# Nanobody recognition of a RelE/ParE family toxin

The target was a type II toxin-antitoxin system RelE/ParE family toxin from Verrucomicrobiaceae.

Target sequence: MKVYFTDAARFESMEAHRWYLERSEKAAEGFLTCLEQATEWIAKHPATGRPLSERTRRHLMKVFPYLVIYRILQDAIWIIGVVHEKRDPHHWRHLL

Starting nanobody, numbered sequentially along the chain: QVQLQESGGGLVQAGGSLRLSCAASGNISGIEVYGWYRQAPGKEREFVAGIAGSYTKYADSVKGRFTISRDNAKNTVYLQMNSLKPEDTAVYYCAAYNFRLFRDYWGQGTQVTVSS

The two are predicted to dock like this:
Amino acid sequence: MKVYFTDAARFESMEAHRWYLERSEKAAEGFLTCLEQATEWIAKHPATGRPLSERTRRHLMKVFPYLVIYRILQDAIWIIGVVHEKRDPHHWRHLL
Amino acid sequence: QVQLQESGGGLVQAGGSLRLSCAASGNISGIEVYGWYRQAPGKEREFVAGIAGSYTKYADSVKGRFTISRDNAKNTVYLQMNSLKPEDTAVYYCAAYNFRLFRDYWGQGTQVTVSS
């Protein structure tokens, strides 16, 4: 399935990547690799993410404490959020 | 290569307003995210505002007072700063991010000083 990122998810991915880049180039590279692996997994196994609502699922990234929030829409995957797992849920409740 | 040039900084009284500009030039076709950051003396650089397409985000300390906007025709990002406070005093940096290449670019910064 094709994978798309919303503008908000693009921004959140940049924020996460920049946070690691400012602390460790190795960690930043690892984050990008794991995000790519997560999107590939979701594209192949879209129903395996934990349901958050009727249309919205979450996938916990490996190694990094980030959730990938997504929807399955007309045979495409929409990444609608990339959020730290301990961040206050009210930041992404509106995505449900 | 991407160049970012900030302008519009200066000295302003508390309660006043300033508009910062960030002109982007060079190979900017892949730039999808812009933001403003600031750094006060002796403090870490902090996020102020960001824009990606129609999505905007603000730091809690500036919500309701600052507005980020973009003029695609001029390749320029703005930060309208209203109701300025002395704690807003900092060097303000424009930043751009190429999501596809996972690369960021930074301006040289512009000084904003808010007198009490």

All structures and effects described here came from computational prediction rather than measurement.

## 1. G50->H

With G50->H in CDR2, the modelled interface deteriorated. Glycine had only grazed target F11, whereas histidine lay against target M14 and R18 and hydrogen-bonded to E15. The nanobody shifted, gaining some contacts but losing those of its V33 with F11, Y37 with R18 and R45 with E22. The original pose probably had no room for the ring.

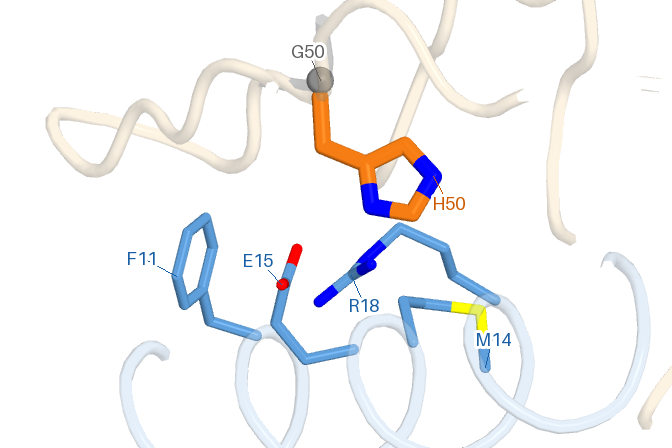
G50->H near target F11, M14, E15 and R18 (blue), with the old side chain in gray, the new one in orange and the old binder laid onto the new pose. Throughout, dashed lines are the polar contacts of just the one model drawn; some don't hold up in repeat predictions, and the text doesn't count them.

## 2. E32->D

The CDR1 replacement E32->D was predicted to bind better, and this design became the parent sequence. Both acids formed a salt bridge with target R10. The shorter, less flexible aspartate may have held its charge in place more easily, although the contacts alone did not explain the gain.

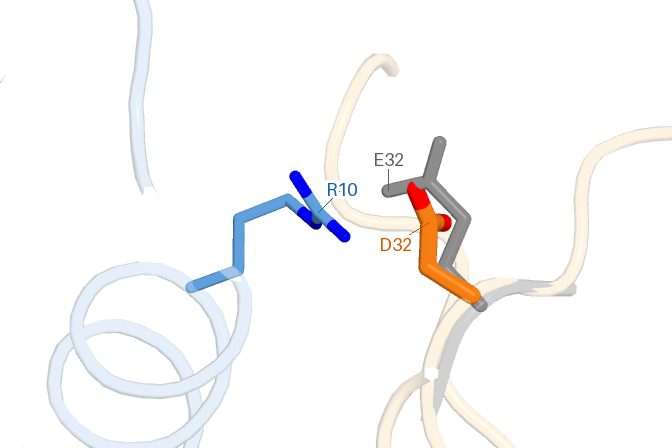
E32->D beside target R10.

## 3. D32->Q

Computed binding went down with D32->Q. The neutral amide could not keep the salt bridge and hardly reached target R10, apparently offering nothing in exchange.

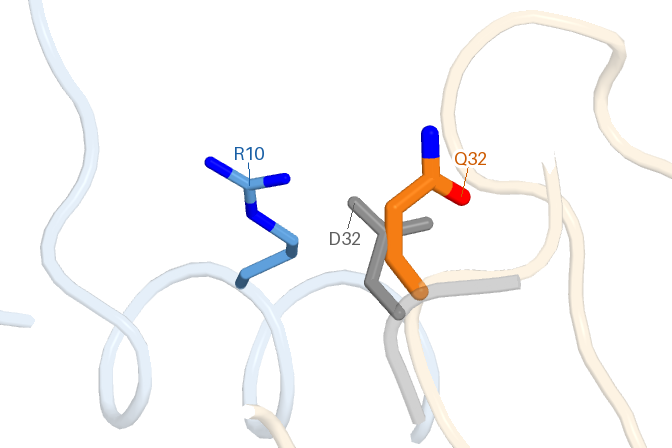
D32->Q beside target R10.

## 4. V33->I

V33->I in CDR1 was expected to enhance affinity and was carried forward. Valine had rested against target F11, while isoleucine also reached R10 and M14. Its extra carbon plausibly filled space along this helix face. Nanobody S54 also gained a side-chain hydrogen bond to target D7.

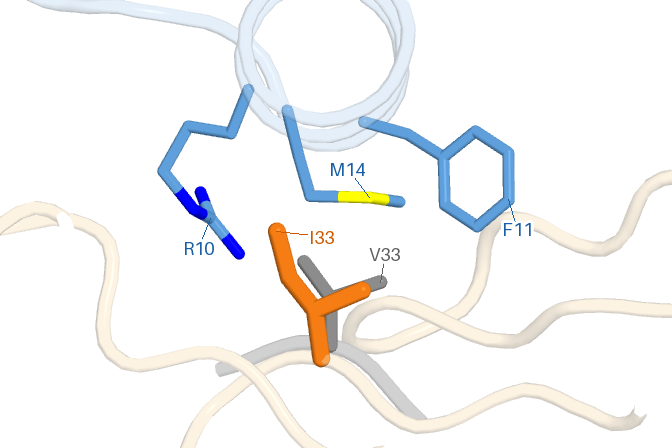
V33->I with target R10, F11 and M14.

## 5. K57->R

The K57->R design, altered in CDR2, underperformed in silico. Arginine kept the contact with target F11 and the salt bridge to E15, and remained near the like-charged R87. However, it no longer fitted closely against E15, and nanobody S54 lost its side-chain bond to D7. The broader guanidinium group may have suited this space less well.

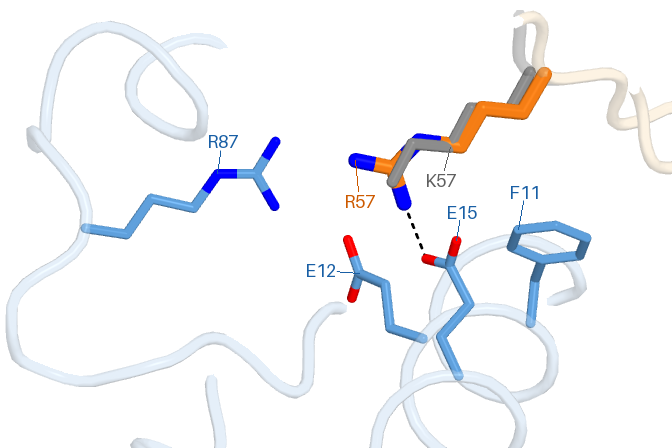
K57->R with target F11, E12, E15 and R87.

## 6. S54->R

S54->R in CDR2 left computed binding essentially unchanged, so the parent sequence stayed. Serine had bonded to target D7 through both backbone and side chain. Arginine retained only the backbone bond and formed no salt bridge, suggesting that the hydroxyl was dispensable.

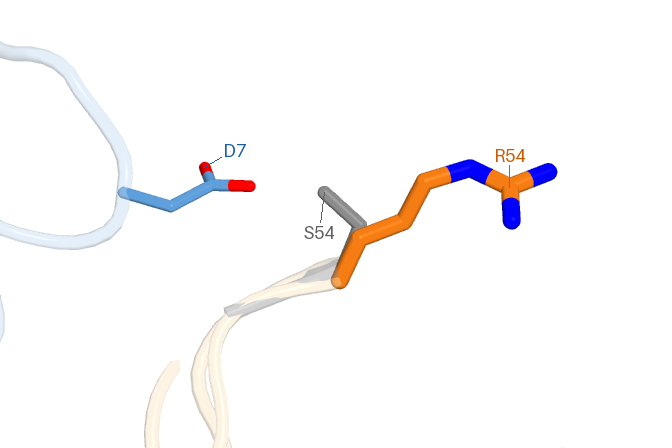
S54->R beside target D7.

## 7. I33->T

I33->T was predicted to bind worse. Threonine still met target F11 but gave up R10 and M14, and the side-chain bond from nanobody S54 to D7 disappeared. A shorter, more polar residue seemed a poor match for the surface that isoleucine had covered.

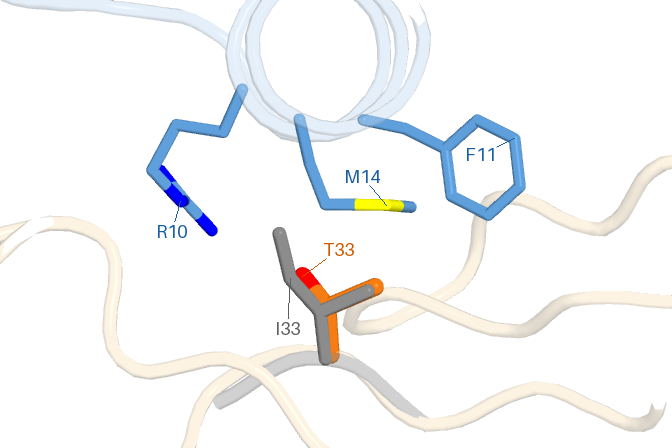
I33->T with target R10, F11 and M14.

## 8. Y55->D

The modelled interface deteriorated sharply after Y55->D in CDR2. Tyrosine had lain across target D7, A8 and F11, but the variant could not be placed reliably, so its contacts were unknown. Losing the broad ring and bringing a negative charge near D7 could both have contributed.

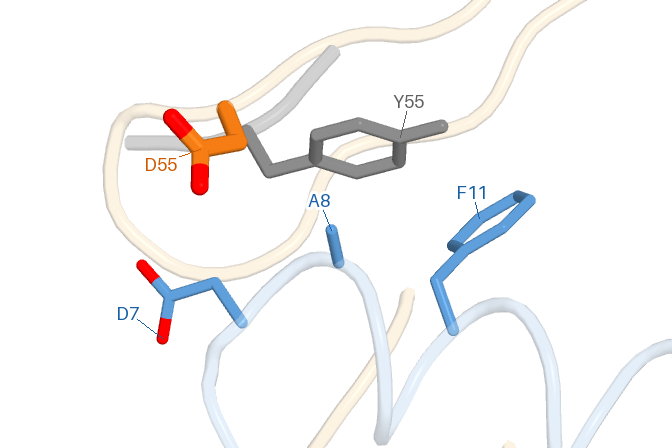
Y55->D near target D7, A8 and F11, with the variant laid onto the earlier design's pose.

## 9. F102->N

The CDR3 design F102->N performed about as well as the parent sequence in silico and was not adopted. Asparagine, like phenylalanine, touched target L32, so this contact did not appear to require an aromatic ring.

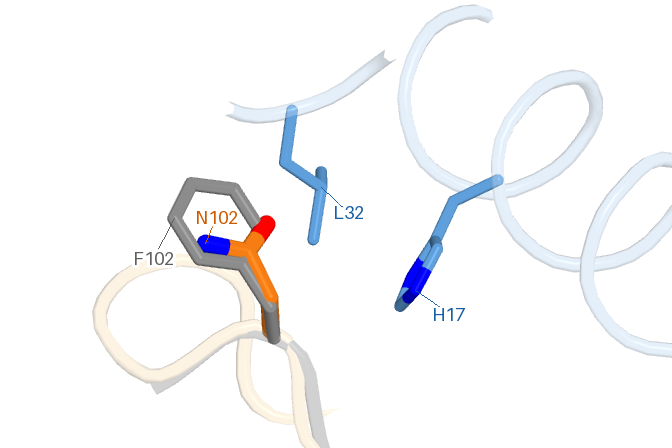
F102->N near target H17 and L32.

## 10. A52->L

A52->L in CDR2 was expected to reduce affinity. Alanine had sat against target F11, whereas leucine met D7 and R10 instead. Nanobody S54 lost both bonds to D7 and Y97 its close fit against target H17, despite a new salt bridge from framework E44 to target R23. The added bulk probably nudged the loop away from the helix.

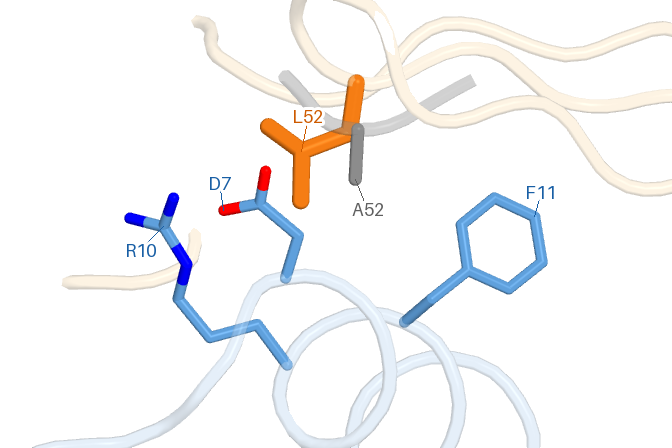
A52->L with target D7, R10 and F11.

## 11. F99->W

Computed binding held steady with F99->W in CDR3, and the parent sequence was retained. Both rings contacted target F5, on a strand, and R10 and S13, on the helix. The larger ring found no new partner, and nanobody A96 lost a backbone hydrogen bond to target R18.

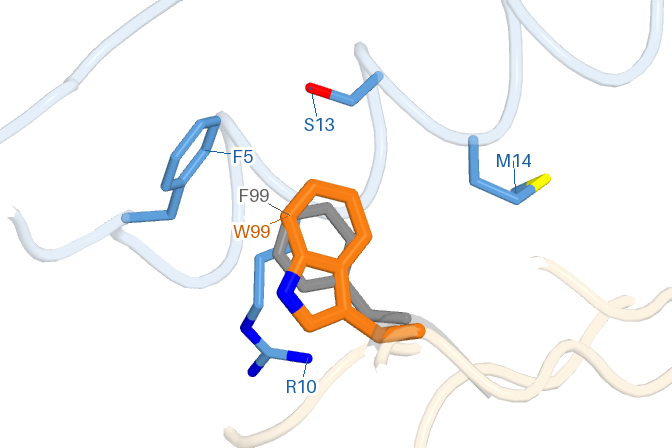
F99->W near target F5, R10, S13 and M14.

## 12. D32->M

D32->M made little difference to predicted affinity and was not kept. Methionine only brushed target R10, so the salt bridge was lost, as was the side-chain bond from nanobody S54 to D7. The contacts did not explain why methionine was tolerated when glutamine, tried before I33 was present, was not. The salt bridge was evidently not essential in this setting.

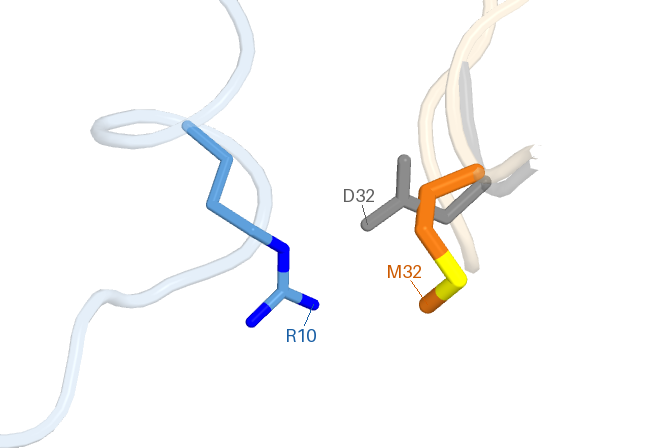
D32->M beside target R10.

## 13. G50->M

With G50->M, computed binding went down steeply. Methionine pressed against target F11, which glycine had scarcely reached, but nanobody A52 lost F11 and S54 lost both bonds to D7. Even a flexible side chain seemed to wedge CDR2 away from the target.

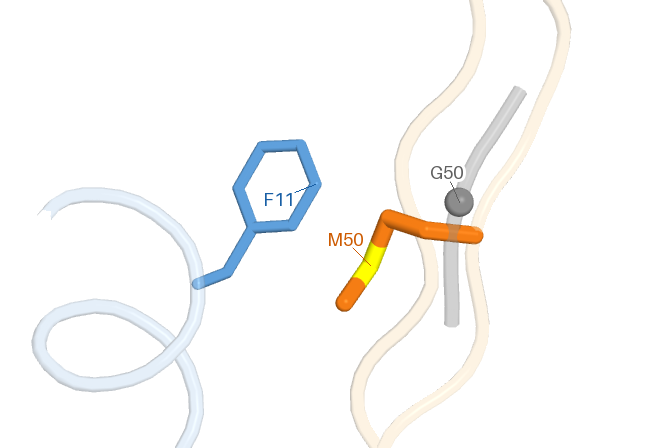
G50->M beside target F11.

## 14. S54->G

S54->G was predicted to bind about as well as the parent sequence, which remained in place. Glycine gave up the side-chain bond to target D7 but kept the backbone bond, again suggesting that the main chain did the useful work.

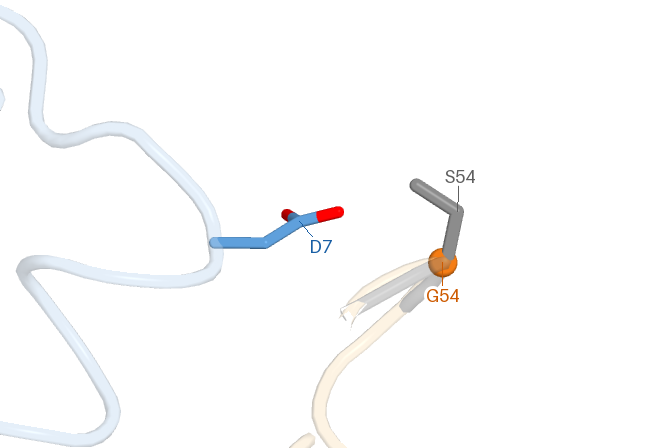
S54->G beside target D7.

## 15. Y97->W

Y97->W in CDR3 underperformed in silico. Tyrosine had fitted against target M14 and H17 and hydrogen-bonded to H17. Tryptophan kept only M14, and nanobody A96 lost its backbone bond to target R18. The site probably depended on the shape and hydroxyl of tyrosine more than on ring area.

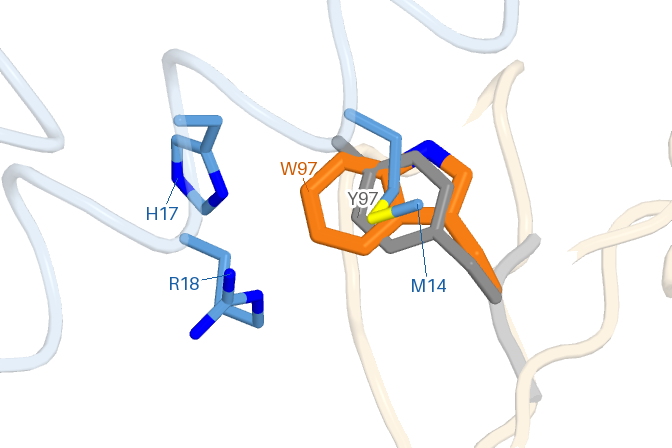
Y97->W near target M14, H17 and R18.

## 16. G50->L

G50->L was predicted to bind far worse. Leucine made fuller contact with target F11 than glycine had, but nanobody I33 and A52 both lost F11, and S54 lost its backbone bond to D7. As with histidine and methionine, the side chain apparently occupied space needed for a close approach.

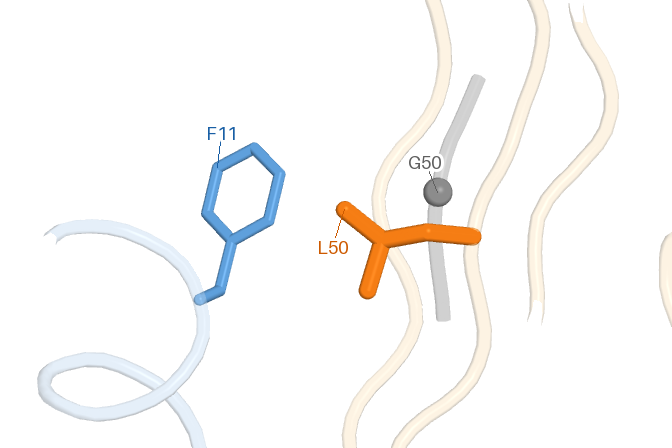
G50->L beside target F11.

## 17. D104->L

The modelled interface improved with D104->L in CDR3, which became the parent sequence. Leucine surrendered the salt bridge to target R18 but stayed against that residue and also reached L21. The hydrocarbon stem of arginine and the nearby leucine plausibly formed a nonpolar patch.

Other changes may have contributed. Nanobody Y37 moved its hydrogen bond from target R18 to E15, K57 lost its contact and salt bridge with E15, and E44 gained a salt bridge to target R23.

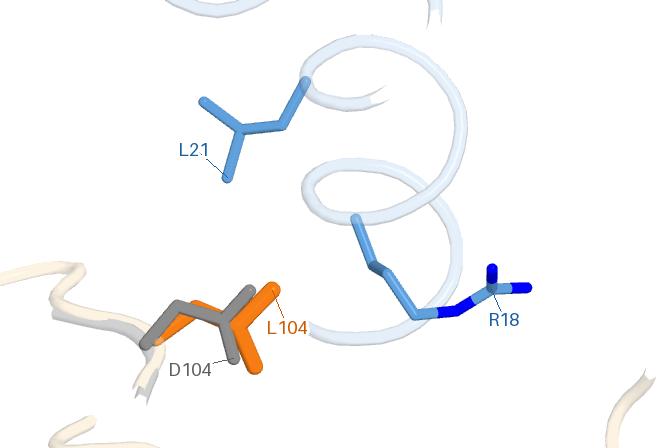
D104->L with target R18 and L21.

## 18. S54->W

Predicted affinity was largely indifferent to S54->W, and the replacement was not retained. Tryptophan preserved only the backbone bond to target D7. Since glycine and arginine had behaved alike, this side chain probably had open space around it.

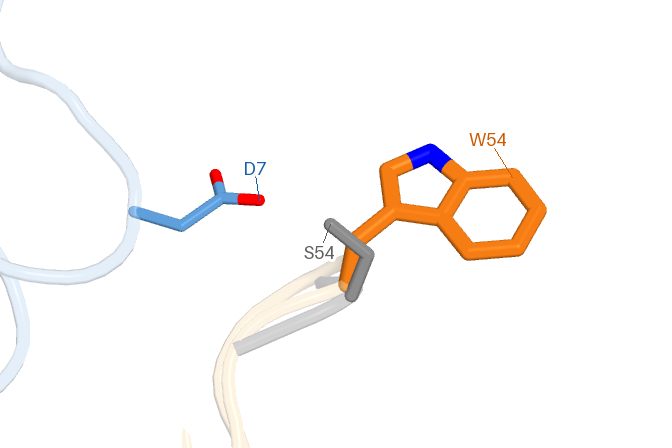
S54->W beside target D7.

## 19. F102->V

F102->V was expected to reduce affinity. Valine kept the contact with target L32 and added H17, so the contacts did not account for the decline. Because asparagine had been tolerated, branching near the backbone was a more plausible cause than loss of the ring.

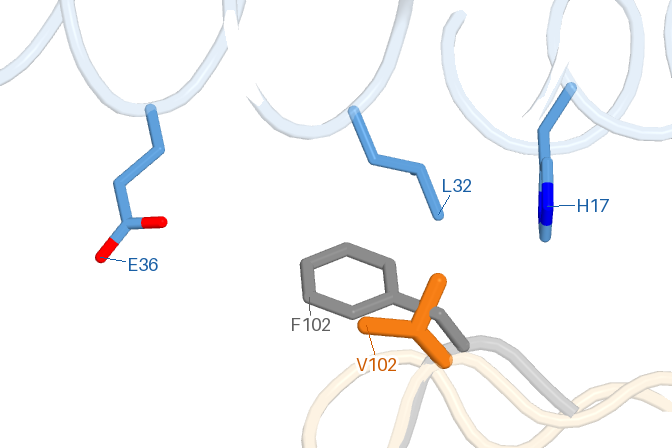
F102->V near target H17, L32 and E36.

## What the predictions favored

The best design combined E32->D + V33->I + D104->L. It was predicted to bind far better than the starting nanobody, with a confidently modelled interface.

Final sequence: QVQLQESGGGLVQAGGSLRLSCAASGNISGIDIYGWYRQAPGKEREFVAGIAGSYTKYADSVKGRFTISRDNAKNTVYLQMNSLKPEDTAVYYCAAYNFRLFRLYWGQGTQVTVSS

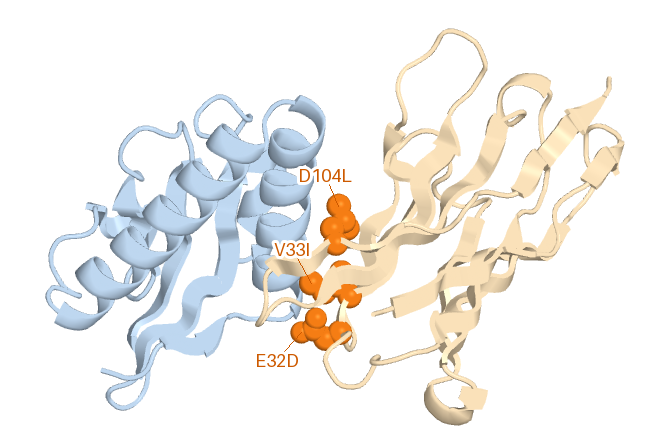
The final complex, with the target in pale blue, the nanobody in pale orange and side chains that differ from the start as orange spheres.

The predictions favored close, largely nonpolar coverage of the target helix from D7 to L21. On the nanobody, this meant isoleucine at 33 against R10, F11 and M14, tyrosine at 55 over D7, A8 and F11, and leucine at 104 against R18 and L21. Tyrosine at 97 supplied both shape and a hydrogen bond for target H17, while either aromatic tried at 99 served beside F5 and R10.

Among the charged nanobody positions, aspartate was preferred to glutamate or glutamine at 32, facing target R10, although methionine was tolerated. Lysine was preferred to arginine at 57. Position 54 accepted every side chain tried, each preserving the backbone bond to target D7.

Above all, the predictions favored leaving room around target F11, with glycine at nanobody position 50 and alanine at 52. They argued against bulk at either site, and against aspartate at 55, threonine at 33, tryptophan at 97 and valine at 102.